Designing a nanobody against a mixed greasy and acidic site on a DUF5655 domain protein

The target is a DUF5655 domain-containing protein from Bacteroidota, and the site sets two chemical problems side by side. One part is nonpolar, built from the target's L79, P81, L84 and M89. Beside it lie two acids, D82 and E113, with a basic residue, K116, close by. A binder has to bury greasy surface and answer negative charge within one small footprint, without crowding K116. The binder is a nanobody, and both chains are numbered sequentially as shown.

Target sequence: MDYIAENPRIAHFFAGKSDITKSLFNHFIAEYYKIGHLHLVPTKTMIALATTGDDGPRIAWVSQLGKNFVHVVFPFRQLYPDNLCFTKMGQVPGSNQYNHHFRMYNPEDVNAEVKKFMKLAYKELG

Starting nanobody sequence: QVQLQESGGGLVQAGGSLRLSCAASGILISNSVLAWYRQTPGKQRERIAIIKASGETKYVDSVKGRFTISRDDAKNTMYLQMNSLIPEDTAVYYCNLWKKIRGVWLEFWGRGTQVTVSS

This is the structural model for those sequences.
Amino acid sequence: MDYIAENPRIAHFFAGKSDITKSLFNHFIAEYYKIGHLHLVPTKTMIALATTGDDGPRIAWVSQLGKNFVHVVFPFRQLYPDNLCFTKMGQVPGSNQYNHHFRMYNPEDVNAEVKKFMKLAYKELG
Amino acid sequence: QVQLQESGGGLVQAGGSLRLSCAASGILISNSVLAWYRQTPGKQRERIAIIKASGETKYVDSVKGRFTISRDDAKNTMYLQMNSLIPEDTAVYYCNLWKKIRGVWLEFWGRGTQVTVSS
Repeated sequence: MDYIAENPRIAHFFAGKSDITKSLFNHFIAEYYKIGHLHLVPTKTMIALATTGDDGPRIAWVSQLGKNFVHVVFPFRQLYPDNLCFTKMGQVPGSNQYNHHFRMYNPEDVNAEVKKFMKLAYKELG
Repeated sequence: QVQLQESGGGLVQAGGSLRLSCAASGILISNSVLAWYRQTPGKQRERIAIIKASGETKYVDSVKGRFTISRDDAKNTMYLQMNSLIPEDTAVYYCNLWKKIRGVWLEFWGRGTQVTVSS
């Protein structure tokens, strides 16, 4: 499934990006659609993943599209330090938002642990 | 003042072993989640092993079966036993501590120790 082609509002984020990066994005979104429906909402610098419509709760952010990776941030309301999949975790100052950073280099990086947190974000934030 | 001090890094031939230590001061490691990260130049740090307060451990596939994380709460130290080393294990290794104190999560890092595995 080509979610970039199906979502022309986000197409500009992929200008000049490799086929590898586009394929990783599409794989991540396909895995998320197995959990539930999403709206891919462009912001100035990022692609928001929202439930219940374009103005609905944000459950994740595609914050960077790299040379050969996709970087995703899960804005959980508490810290989950018991993981292998998040390269960086931290509290947003003055809030109950704890950003958990996942960097995907291969389709296999969306493993059972990552899917657990993808489901958790859908349940807790959606 | 909290400090995490790594030791035990160095140069080793492929197939060799090293034992890294991370000694904590100014904070007790009890009831913490402890981790080892590693970083190669030009890449983001990766989390390679964790050990919970319970003693339960998890490892990324690239080190599973070769590396063993452990903790000694009485000595306030965690360890990483690294066996069957390969050149791809060359990195700066960092210890990391997360602990919830009075409802607040605190994170601490060591300064890192270089591990170099020659072919």

In the starting design, two CDR3 tryptophans cover the nonpolar part: W98 lies against the target's L79, P81 and M89, and W105 against L79 and P81. V33 in CDR1 also touches P81. In CDR2, I50 contacts D82, N83 and L84, while K52 and K58 both form salt bridges with D82. The framework helps too: R47 hydrogen-bonds to the backbone of P81 and N83, Q44 bonds to T87, and Y37 and V60 rest on T87 and L84. All structures and binding outcomes here are computed; none has been measured.

The first design carries K58→Y in CDR2. It is predicted to weaken binding greatly, so the starting design remains the running best. K58 pairs with the target's D82 and lies along L84, though it also sits near the like-charged K116. With Y58 the model no longer places the nanobody confidently. A likely reason is that tyrosine brings no positive charge to answer D82.

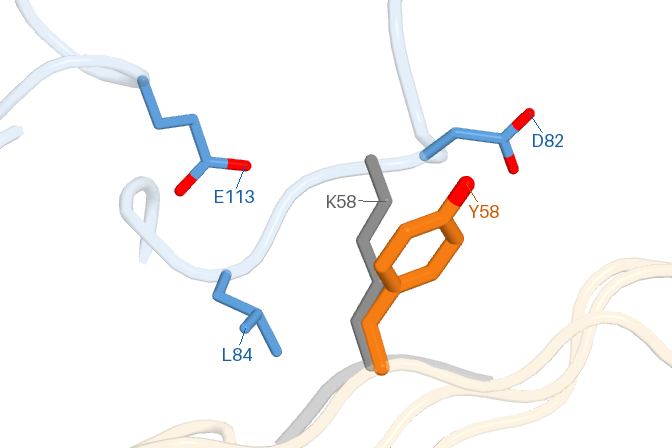
K58→Y in CDR2, with the old side chain in gray, the new one in orange and the target's D82, L84 and E113 in blue. The close-ups each come from a single predicted structure, whose polar contacts are dashed; the text goes by what most predictions agree on, which may be fewer bonds.

Next comes W105→Q in CDR3. This mutation is predicted to impair binding severely and is dropped. W105 covers the target's L79 and P81; Q105 keeps only L79, while V33 picks up a contact with D82. The small polar side chain probably offers too little nonpolar surface here.

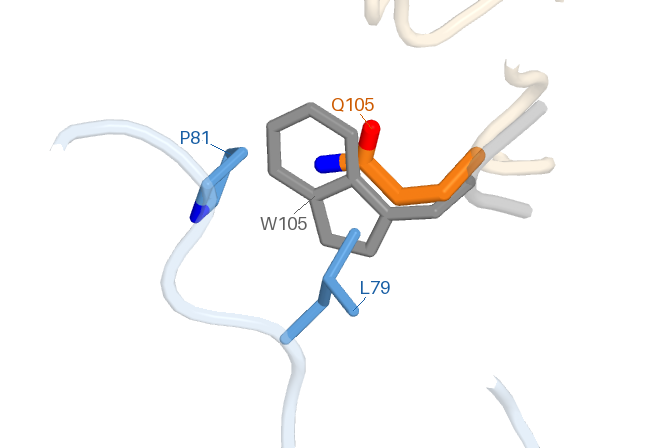
W105→Q in CDR3, beside the target's L79 and P81.

At the other CDR3 tryptophan, the mutation is W98→I. Binding is predicted to weaken greatly, and the running best is unchanged. W98 spans the target's L79, P81 and M89, but with I98 the model loses confidence in the binding pose. Isoleucine is greasy yet smaller and not aromatic, which may be why it fails to replace tryptophan.

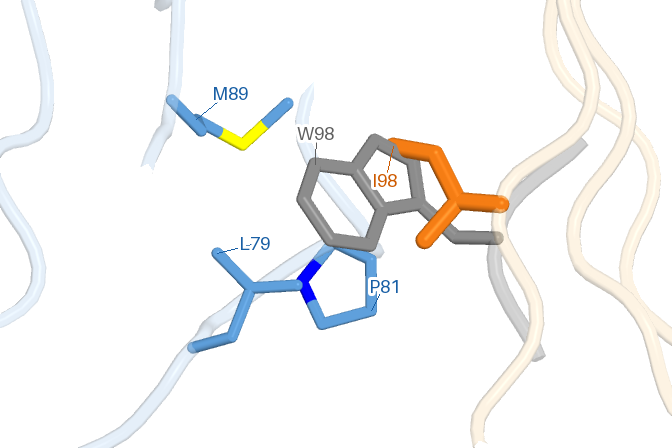
W98→I in CDR3, facing the target's L79, P81 and M89.

The same position is then given a charge, W98→K. This too is predicted to weaken binding by a large margin, and W98 stays. The contacts with L79, P81 and M89 have no reliable replacement in the model. A charged side chain is plausibly a poor match for those nonpolar neighbors.

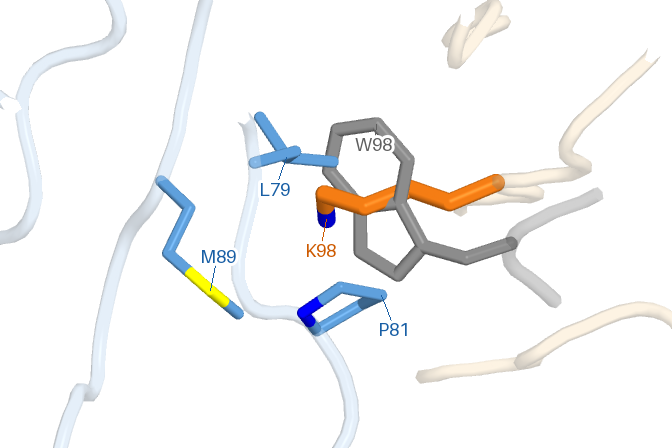
W98→K in CDR3, with the target's L79, P81 and M89.

W98→Q tests a polar, uncharged side chain in that place. It is predicted to impair binding severely, and the running best still keeps W98. Again no trustworthy placement remains, so the trouble at this position is probably not charge alone: glutamine also lacks the aromatic, nonpolar surface.

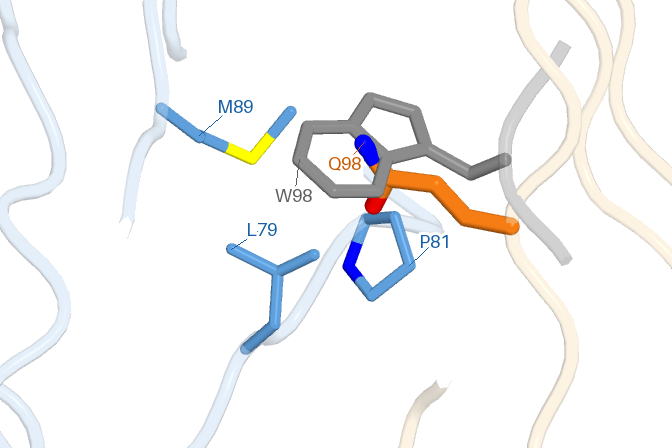
W98→Q in CDR3, with the target's L79, P81 and M89.

Attention returns to CDR2 with Y59→H. The mutation is predicted to strengthen binding, and H59 is carried forward into the new running best. Both Y59 and H59 make only a marginal contact with the target's L84, so the contacts do not explain the gain.

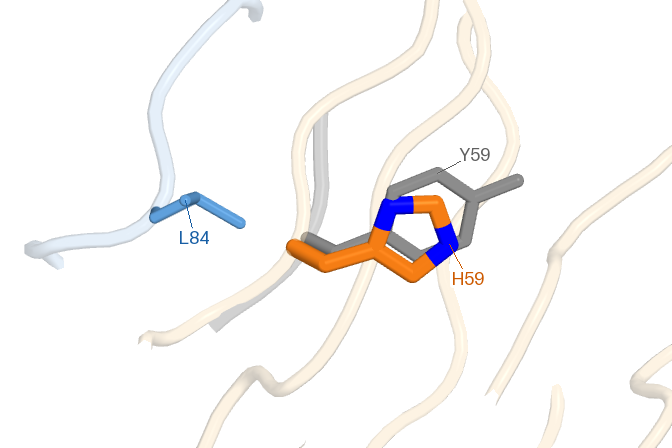
Y59→H in CDR2, near the target's L84.

In CDR3, the following design has E107→R, which reverses a charge. Its binding is predicted to be far weaker than that of the running best, which therefore keeps E107. E107 only grazes the target's M89, and R107 leaves no confidently modelled interface. Losing so slight a contact does not account for so large a drop; the charge reversal may matter in a way the contacts do not show.

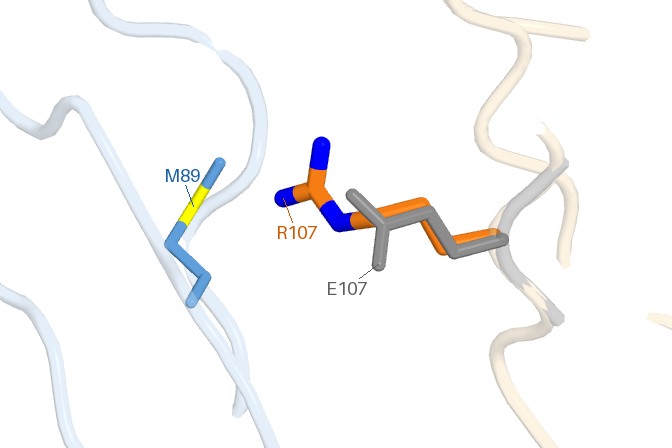
E107→R in CDR3, laid onto the earlier design's pose, with the target's M89.

Four mutations now arrive together: K52→N and E56→K in CDR2, and W98→F and V104→S in CDR3. The combination is predicted to improve binding, and all four are carried forward. N52 hydrogen-bonds to the target's D82, where K52 had lain against it. F98 keeps the contacts of W98 with L79, P81 and M89, probably because it is still aromatic and nonpolar. Residues 56 and 104 have no steady target contact before or after. The gain belongs to the set, since nothing here separates its members.

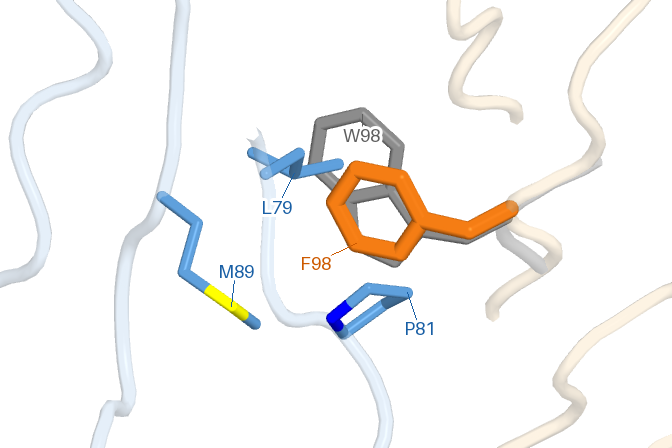
W98→F in CDR3, with the target's L79, P81 and M89.

Another group of four follows: V33→W in CDR1, I50→K and N52→R in CDR2, and F98→Y in CDR3. Together they are predicted to weaken binding greatly, and none is kept. The running best has V33 on the target's P81, I50 on D82, N83 and L84, N52 bonded to D82, and F98 on its nonpolar trio; the model holds none of these with confidence in the new design. Added bulk and charge may be to blame, but the culprit cannot be singled out.

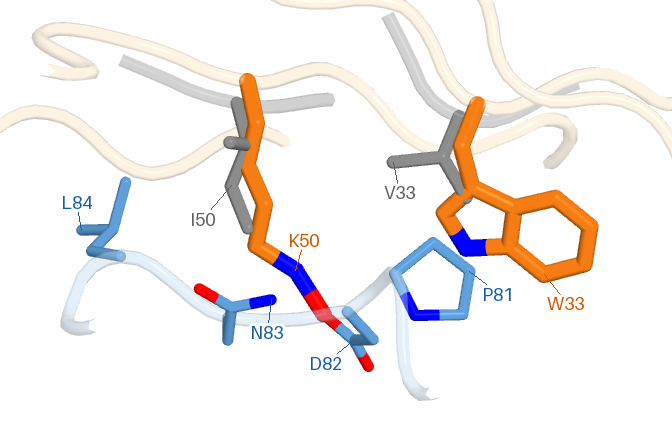
V33→W and I50→K, with the target's P81, D82, N83 and L84.

N52→L is tried alone. It is predicted to leave binding about the same, and the running best retains N52. The hydrogen bond to the target's D82 gives way to simple contact. Y37 also loses its bond to the backbone of T87, and K58 its salt bridge with E113. Since the prediction hardly moves, the N52 bond is probably not decisive by itself.

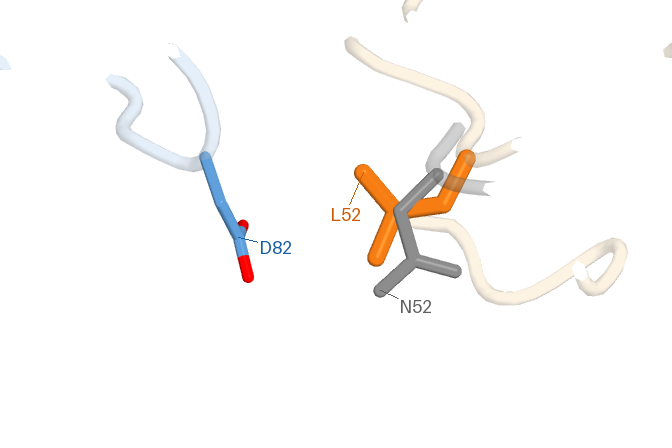
N52→L in CDR2, beside the target's D82.

The next design combines I50→L, N52→Y and K58→R in CDR2 with F98→P in CDR3. Binding is predicted to be impaired severely, and all four mutations are set aside. The contacts of these residues with D82, L84, E113 and the L79, P81 and M89 patch are no longer reliably modelled. Proline is not aromatic, which may hurt at 98, but the shares of the four cannot be divided.

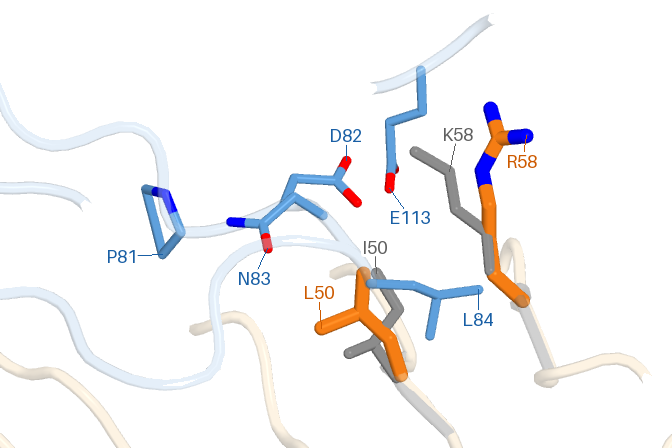
I50→L and K58→R, laid onto the earlier design's pose, with the target's P81, D82, N83, L84 and E113.

I50→V trims one CDR2 side chain slightly. It is predicted to strengthen binding, and V50 joins the running best. I50 touches the target's D82, N83 and L84, while V50 touches only L84. The smaller side chain may suit the spot by keeping its greasy contact without pressing on the polar neighbors.

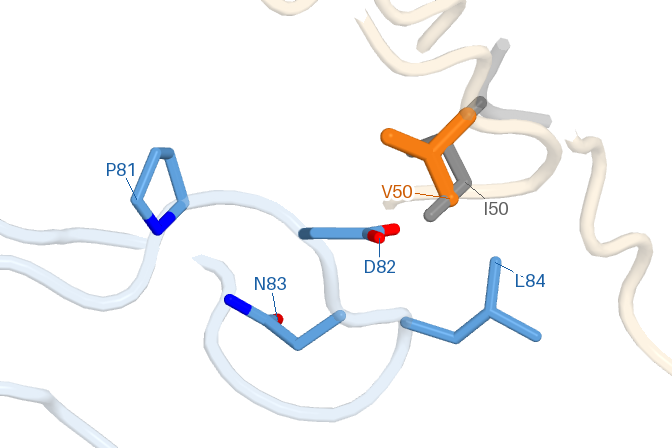
I50→V in CDR2, with the target's P81, D82, N83 and L84.

With V50 in place, N52→H, K58→R, H59→L and F98→Y are introduced as a set. They are predicted to weaken binding by a large margin, and the running best stands. Yet most contacts survive: R58 still pairs with the target's D82 and E113, and Y98 keeps its nonpolar trio and adds a hydrogen bond to the backbone of M89. H52 touches D82 without the bond N52 made, and Y37 loses its bond to the backbone of T87. These losses seem too small to explain the result.

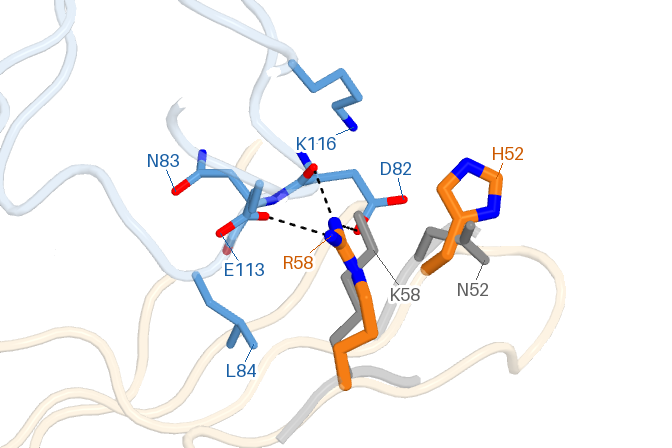
N52→H and K58→R in CDR2, with the target's D82, N83, L84, E113 and K116.

Another set joins V33→I in CDR1, H59→Q in CDR2, and F98→L and E107→K in CDR3. Binding is predicted to weaken greatly, so nothing is carried forward. The model no longer settles the nanobody on the site with confidence. Position 107 again swaps negative for positive, and 98 loses its aromatic ring; either could contribute, but this design cannot tell them apart.

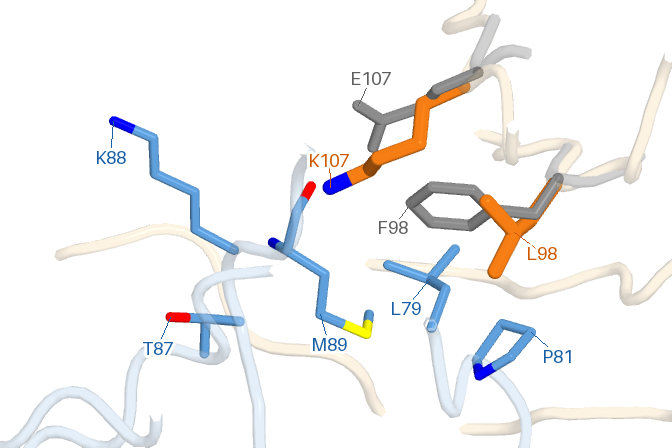
F98→L and E107→K, laid onto the earlier design's pose, with the target's L79, P81, T87, K88 and M89.

F98→L is then made on its own. It is predicted to impair binding, though less drastically than the previous set, and F98 stays. L98 still meets the target's L79 and P81 but loses M89. R47 gains contact with L84, while Y37 loses its bond to the backbone of T87. Leucine is nonpolar but not aromatic, which probably explains its poorer cover.

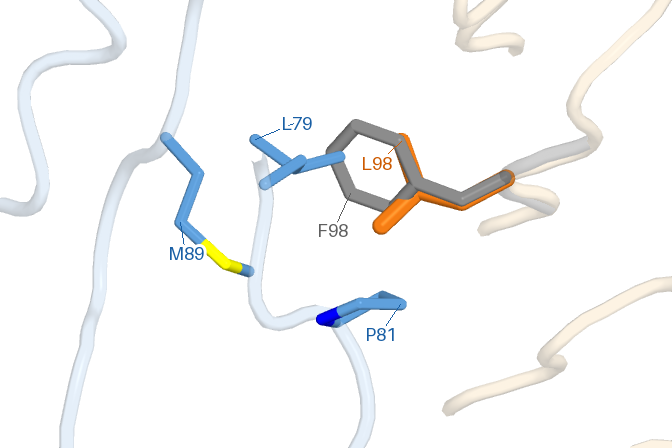
F98→L in CDR3, with the target's L79, P81 and M89.

Finally, H59→R places a positive charge in CDR2. It is predicted to leave binding about the same, and H59 remains. Either residue makes only a marginal contact with the target's L84, which fits the small effect.

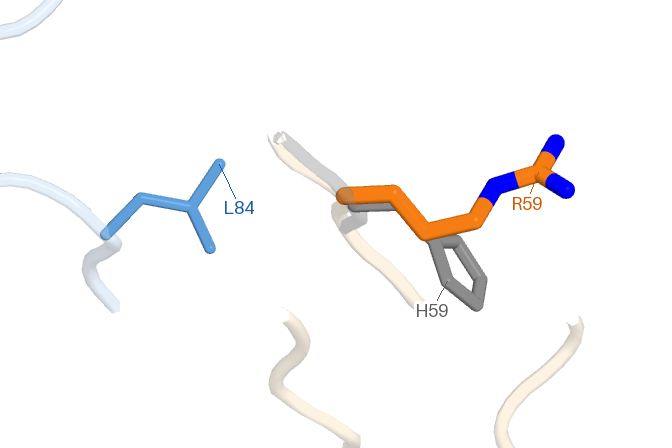
H59→R in CDR2, near the target's L84.

The overall best is therefore the design with K52→N, E56→K, Y59→H, I50→V, W98→F and V104→S, predicted to bind far more strongly than the start.

Final nanobody sequence: QVQLQESGGGLVQAGGSLRLSCAASGILISNSVLAWYRQTPGKQRERIAVINASGKTKHVDSVKGRFTISRDDAKNTMYLQMNSLIPEDTAVYYCNLFKKIRGSWLEFWGRGTQVTVSS

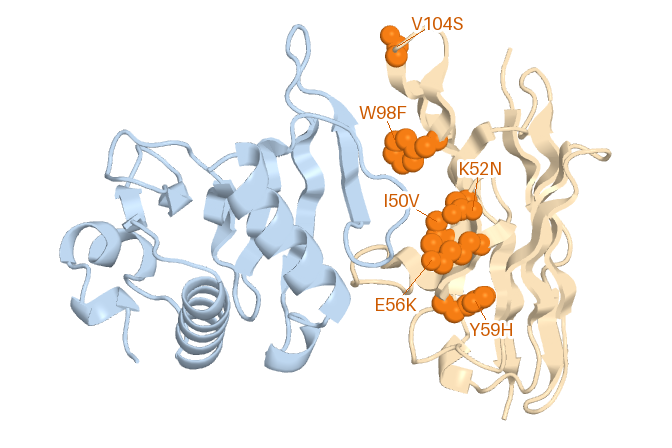
The whole final complex, with the target in pale blue, the nanobody in pale orange and the side chains that differ from the start as orange spheres.

What the predictions favor is a nonpolar CDR3 face set beside a positive CDR2. Position 98 wants a large aromatic side chain on the target's L79, P81 and M89: isoleucine, lysine, glutamine and leucine each do worse alone, while phenylalanine is accepted within a successful group. Tyrosine there appears only in failing groups and stays unresolved. Keep W105 for L79 and P81. Keep K58 for D82 and E113; tyrosine fails there, and arginine has not been tested alone. At 50, a small greasy valine against L84 is favored over isoleucine. Position 52 is tolerant, with asparagine and leucine about equal, and so is 59, where histidine improves on tyrosine and arginine matches it. V33 on P81 is worth keeping, though its replacements were only tried in groups. Avoid a positive charge at 107: arginine there is predicted to be very costly, for reasons the contacts leave open.